# Mutating a minibinder against pyridoxal kinase

The target is pyridoxal kinase from Gammaproteobacteria: MGHPEKGCIVAPGVAEFHVRHGLPASDIIAPNLVELEILCEHAVNNVEEAVLAARELIAQGPQIVLVKHLARAGYSRDRFEMLLVTADEAWHISRPLVDFGMRQPVGVGDVTSGLLLVKTASGATLQEALEHVTAAVYEIMVTTKAMQEYELQVVAAQDRIAKPEHYFSATKL

The starting binder has 66 residues: SEQDELELFGVVIQFIDVILKSYGAPYEEVRRKVDALVEKYTKQHPELASAIKSIARHFLFEFENR

Structure prediction before any mutation:
Amino acid sequence: MGHPEKGCIVAPGVAEFHVRHGLPASDIIAPNLVELEILCEHAVNNVEEAVLAARELIAQGPQIVLVKHLARAGYSRDRFEMLLVTADEAWHISRPLVDFGMRQPVGVGDVTSGLLLVKTASGATLQEALEHVTAAVYEIMVTTKAMQEYELQVVAAQDRIAKPEHYFSATKL
Amino acid sequence: SEQDELELFGVVIQFIDVILKSYGAPYEEVRRKVDALVEKYTKQHPELASAIKSIARHFLFEFENR
Repeated sequence: MGHPEKGCIVAPGVAEFHVRHGLPASDIIAPNLVELEILCEHAVNNVEEAVLAARELIAQGPQIVLVKHLARAGYSRDRFEMLLVTADEAWHISRPLVDFGMRQPVGVGDVTSGLLLVKTASGATLQEALEHVTAAVYEIMVTTKAMQEYELQVVAAQDRIAKPEHYFSATKL
Repeated sequence: SEQDELELFGVVIQFIDVILKSYGAPYEEVRRKVDALVEKYTKQHPELASAIKSIARHFLFEFENR
């Protein structure tokens, strides 16, 4: 639930986050679609609207918005899609859904946000960060499913997180 | 740098592992575990201490508010 008091996906301390070379402290938020709609106070029904909504939020403070699950607003219901937006750029990515049947793992959002912070702290471009995080989350989910587990297996997948073997291309909008 | 990134991935994976295994636990228990990891890793990687602390803070904030 993306309540303004509780559900705003703000990473406090990211603005105090100092990268050793070139990347300044920045405010990053990573809403899912429901949270995005709550924050911008209107429906978001397609990718173009999601870019505009993210930029409405950027005008209020954050420098980077990751829409970490486009859901019905994406291009395809059969894919997992994300959007990474700044004032100047917007990048879209999709990957295959990973189906766990009746019980879905929790924490994909926490993993996604945390890995994005590593990439931005390391000075990655928006494209590089989005592609790496998407690949890494995919590796985690495939590893978790192969192990027949419901908790995301980040330690077991750690080598694949650092160096994913299956990348998906981001598209600049 | 690439080496700094690899070191941060290693640290953040441990933060994430604590968070994922602690859904339902009291916040203070999780905070102690994360703080211990922060102390450990900032000693091992003093040049990354600011990044490590900021990332840990993000996870604790999100954990408290989930």

The binder's helix 1 lies along a largely nonpolar target surface that includes Val111, Gly114, Leu115, Val118, Val154 and Ile161. Helix 3 sits alongside, against the target's Phe17, Gly114 and Leu117. Charged target residues, including Asp110, Lys119 and Glu151, border the site.

Nothing here was measured: all structures and effects on binding are computed predictions. Each design is built on and compared with the current lead, initially the starting binder.

## Design 1: Leu8Gln

Leu8, in helix 1, rests against the target's Val118. Glutamine here is predicted to weaken binding greatly. It only grazes Val118 and the binder shifts, suggesting that a polar amide replaces this hydrophobic contact poorly.

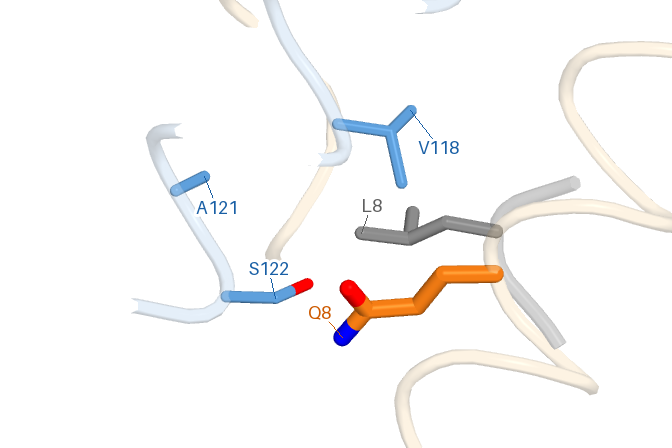
Leu8Gln, with the old side chain gray, the new one orange, and target residues Val118, Ala121 and Ser122 blue. Dashes in these pictures mark polar contacts in a single prediction; the text counts only contacts that most of the models share.

## Design 2: Leu8Thr/Phe9Met

Leu8 changes again, now with its neighbor Phe9, which contacts the target's Leu115, Val118, Lys119, His132, Ile161 and Ala162. Predicted binding falls sharply. Thr8 still meets Val118, while Met9 keeps only Leu115, Val118 and Ile161. Reduced hydrophobic packing is a plausible cause, but either mutation could be responsible.

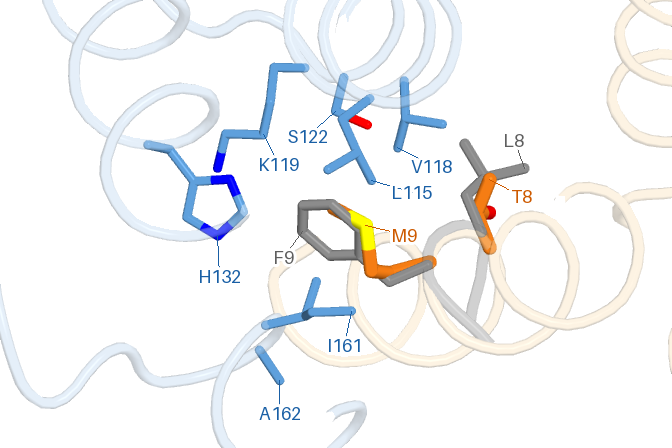
Leu8Thr/Phe9Met beside target residues Leu115, Val118, His132 and Ile161.

## Design 3: Ser54Gln/Phe61Gln

In helix 3, Ser54 hydrogen-bonds to the target's Gly13 backbone and touches its Phe17, while Phe61 meets its Pro12. The pair leaves predicted binding about the same and is not kept. The binder shifts and neither glutamine finds a lasting partner, so the original contacts may contribute little.

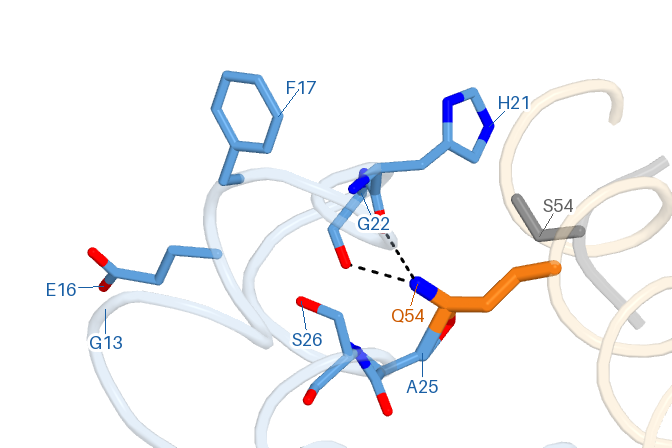
Ser54Gln with target residues Gly13, Glu16 and Phe17.

## Design 4: Val12Ile

Val12, in helix 1, sits against the target's Gly114 and Val118. Isoleucine is predicted to weaken binding. It touches the same residues, so its extra carbon may crowd an already snug fit.

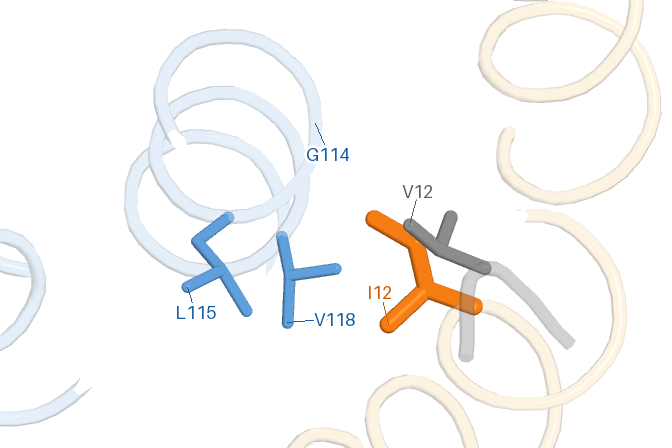
Val12Ile with target residues Gly114, Leu115 and Val118.

## Design 5: His45Phe

His45 lies in a binder loop and makes no persistent contact with the target. Phenylalanine is predicted to strengthen binding, and this design becomes the current lead. Phe45 also stays off the interface, so contacts do not explain the gain; an effect on the binder's own fold is possible.

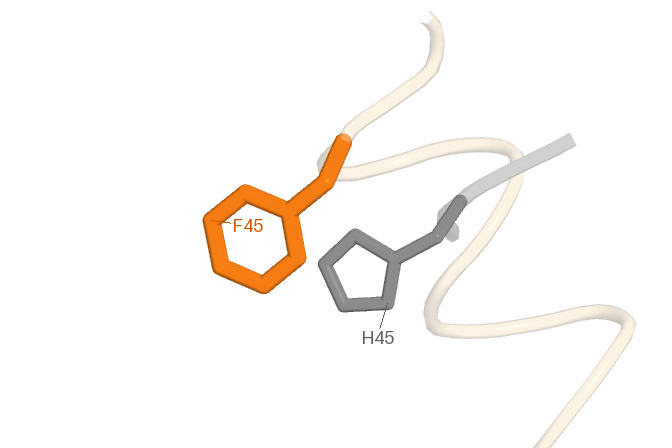
His45Phe, with no target residue near enough to draw.

## Design 6: Asp17Trp

Asp17, in helix 1, touches the target's Val155. With tryptophan, modelled binding weakens. Trp17 keeps that contact and the binder's Lys21 gains a salt bridge to the target's Glu151, but the binder's Ile13 loses Val155. The bulky ring may disturb neighboring packing.

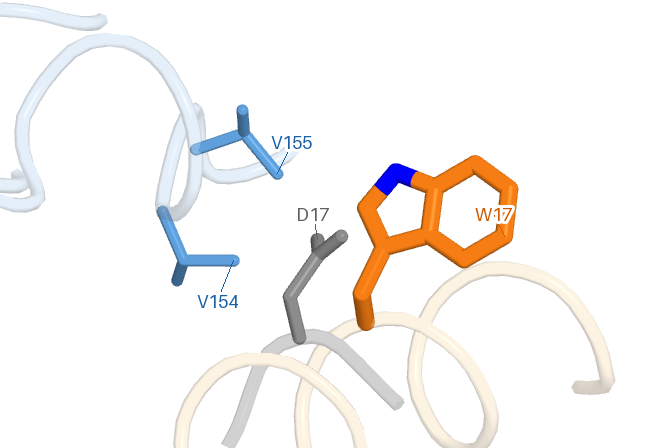
Asp17Trp beside target residues Val154 and Val155.

## Design 7: Phe9Val/Leu20Lys

Phe9 spans the target patch around Leu115 and Ile161, while Leu20, farther along helix 1, meets the target's Gly107 and Val154. Predicted binding hardly changes, and the current lead stays. In a shifted pose, Val9 touches only Leu115 and Lys20 forms a salt bridge with the target's Glu151, which may offset lost packing.

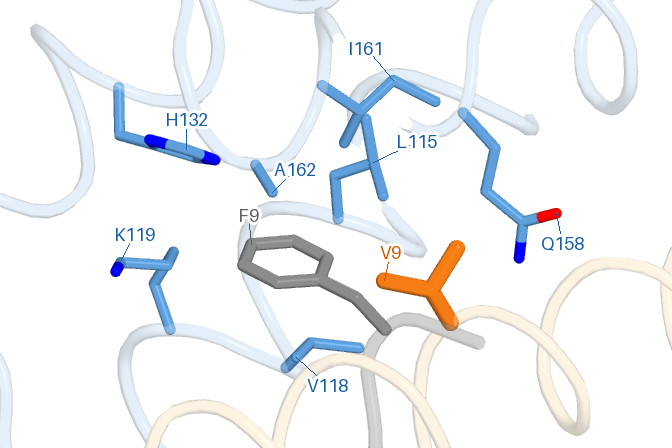
Phe9Val with target residues Leu115, Val118, His132 and Ile161.

## Design 8: Leu20Thr

This time Leu20, the partner of the target's Gly107 and Val154, changes alone. A large loss of binding is predicted. The binder shifts, and Thr20 scarcely reaches Gly107. Threonine is probably too short to pack like leucine, and it cannot form lysine's salt bridge.

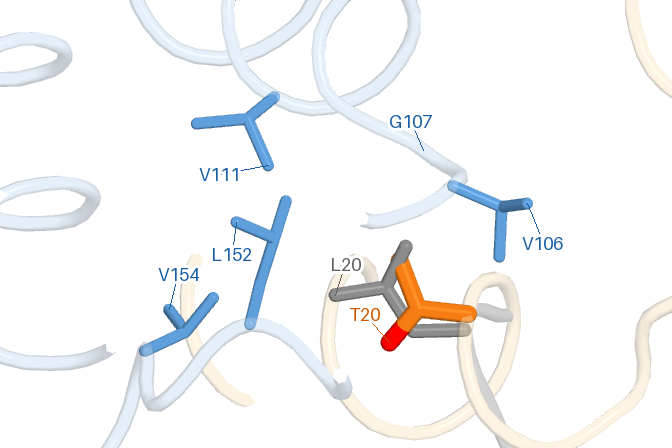
Leu20Thr with target residues Gly107, Leu152 and Val154.

## Design 9: Phe9Tyr/Asn65Glu

Phe9, whose target partners include His132 and Lys119, gains a hydroxyl; Asn65, off the interface in helix 3, becomes acidic. Together they are predicted to weaken binding. Tyr9 hydrogen-bonds to His132 but loses Lys119, and Glu65 just brushes the target's Lys6. Burying a hydroxyl may cost more than the bond returns, though Glu65 could also be responsible.

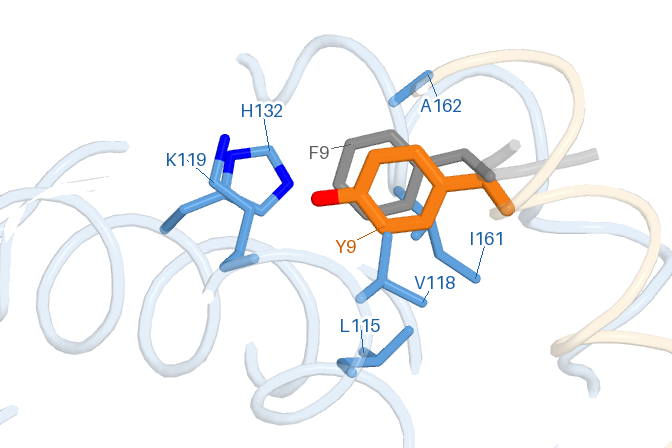
Phe9Tyr with target residues Leu115, Lys119 and His132.

## Design 10: Phe9Gln/Ile16Leu

Phe9, on its broad patch around the target's Ile161, changes along with Ile16, which meets the target's Val111 and Val154 from helix 1. Predicted binding strengthens, and both mutations join His45Phe in the current lead. Gln9 touches only Ile161, Leu16 meets the target's Asp110 and Val111, and the binder's Lys21 pairs with the target's Glu151. The binder shifts, perhaps seating helix 1 better, but neither mutation can be credited alone.

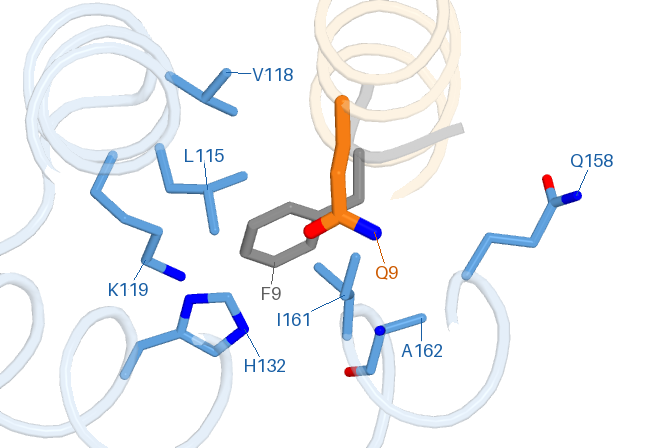
Phe9Gln with target residues Leu115, Gln158 and Ile161.

## Design 11: Phe59Leu

Phe59, in helix 3, lies over the target's Gly114. Leucine is predicted to strengthen binding and is carried forward. It contacts the target's Ser113 as well as Gly114. As the binder shifts, its Leu16, Ile19 and Ile55 gain the target's Leu115, Asp110 and Val118, respectively, although its Tyr23 loses a hydrogen bond to Asp110. The smaller side chain may let both helices settle closer.

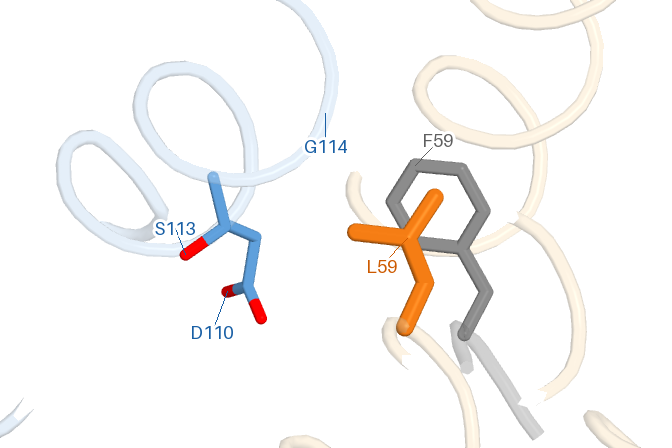
Phe59Leu with target residues Asp110, Ser113 and Gly114.

## Design 12: Phe61Trp

In the current lead, Phe61 has no lasting target contact. Tryptophan makes little difference to predicted binding and is dropped. It reaches the target's Phe17, His18, Leu23 and Pro24, but this outlying patch appears to add little.

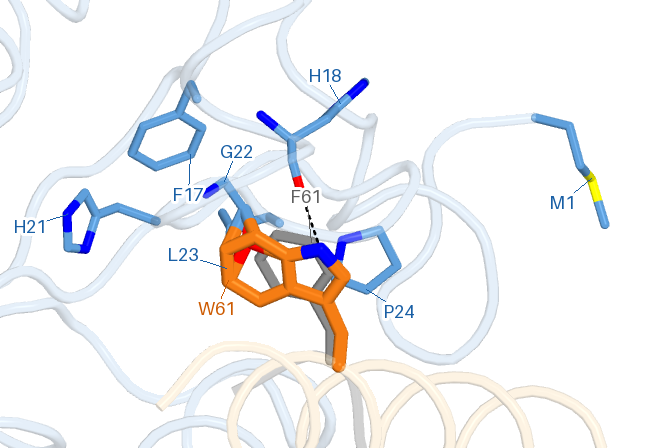
Phe61Trp with target residues Phe17, His18, Leu23 and Pro24.

## Design 13: Leu8Arg

Leu8 still rests on the target's Val118. Swapping in arginine weakens modelled binding. Arg8 keeps Val118, adds the target's Ala121 and hydrogen-bonds to its Ser122. These gains probably fail to repay the cost of placing a charge at a hydrophobic contact.

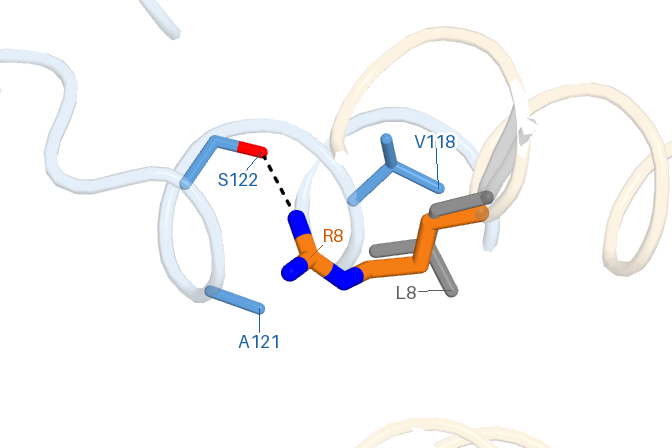
Leu8Arg with target residues Val118, Ala121 and Ser122.

## Design 14: Asp17Ser

Asp17 touches the target's Val155 and now sits near its similarly charged Glu151. Serine is predicted to be roughly neutral for binding, so aspartate stays. Ser17 only skims the target's Val154 and Val155; relief of repulsion may balance lost packing.

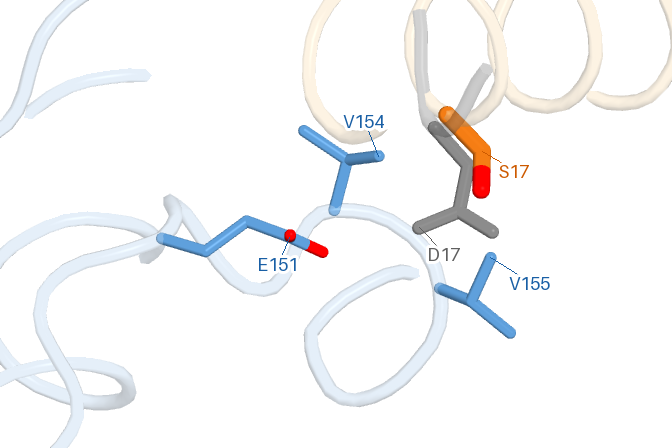
Asp17Ser with target residues Glu151, Val154 and Val155.

## Design 15: Arg57Tyr/Phe61Val

Neither of these helix 3 residues holds on to the target in the current lead. Predicted binding is essentially unchanged, and the pair is set aside. Tyr57 and Val61 find no stable partners either, which likely explains the indifference.

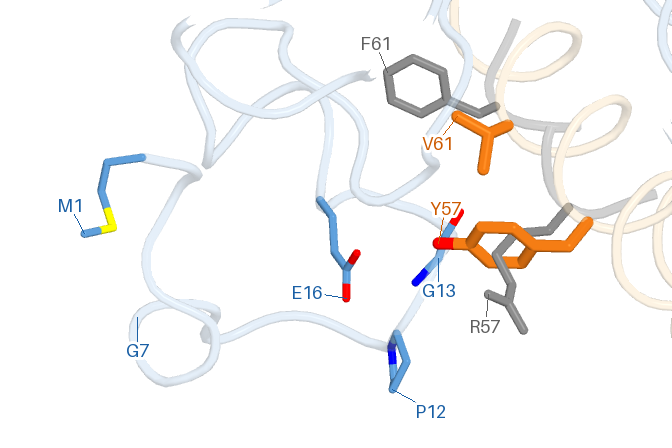
Arg57Tyr/Phe61Val with target residues Pro12, Gly13 and Glu16.

## Design 16: Gln9Leu

Gln9 now contacts the target's Ile161 and Ala162. With leucine, computed binding stays level, so glutamine is retained. Leu9 adds the target's Val118, but the binder shifts and its Leu16 loses the target's Leu115, possibly an even trade.

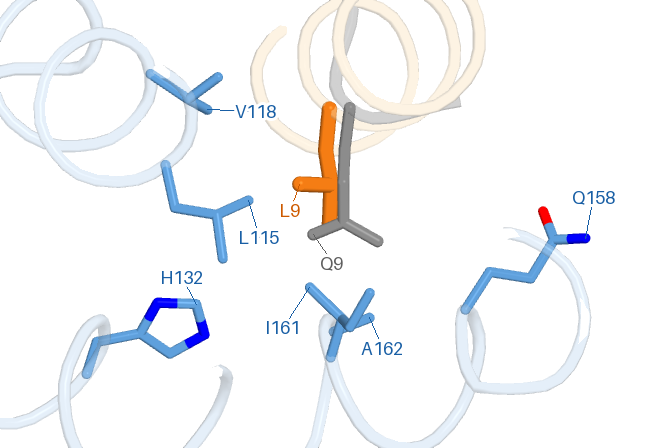
Gln9Leu with target residues Leu115, Val118, Ile161 and Ala162.

## The final design and what the target favors

Design 11, carrying Phe9Gln/Ile16Leu/His45Phe/Phe59Leu, is the overall best and is predicted to bind far more strongly than the start.

Its sequence is: SEQDELELQGVVIQFLDVILKSYGAPYEEVRRKVDALVEKYTKQFPELASAIKSIARHLLFEFENR

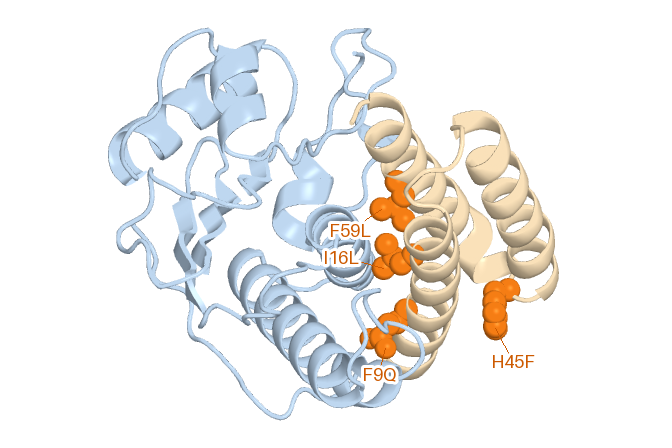
The final complex, with the target pale blue, the binder pale orange and side chains that differ from the start as orange spheres.

The predictions favor a closely fitted aliphatic face on the binder's helix 1: Leu8 on the target's Val118, compact Val12 over its Gly114, and Leu20 reaching its Gly107 and Val154. The binder's Ile13 belongs to this face but was never varied. Leu16 is favored together with Gln9, where leucine does about as well and no aromatic ring is needed. In helix 3, leucine suits position 59 better than phenylalanine, while positions 57 and 61 seem permissive. Away from the interface, Phe45 is preferred to histidine.

The predictions argue against polar or charged residues at binder position 8, extra bulk at 12 or 17, and a short polar side chain at 20. On this target, they favor a good hydrophobic fit over extra hydrogen bonds or contacts at the rim.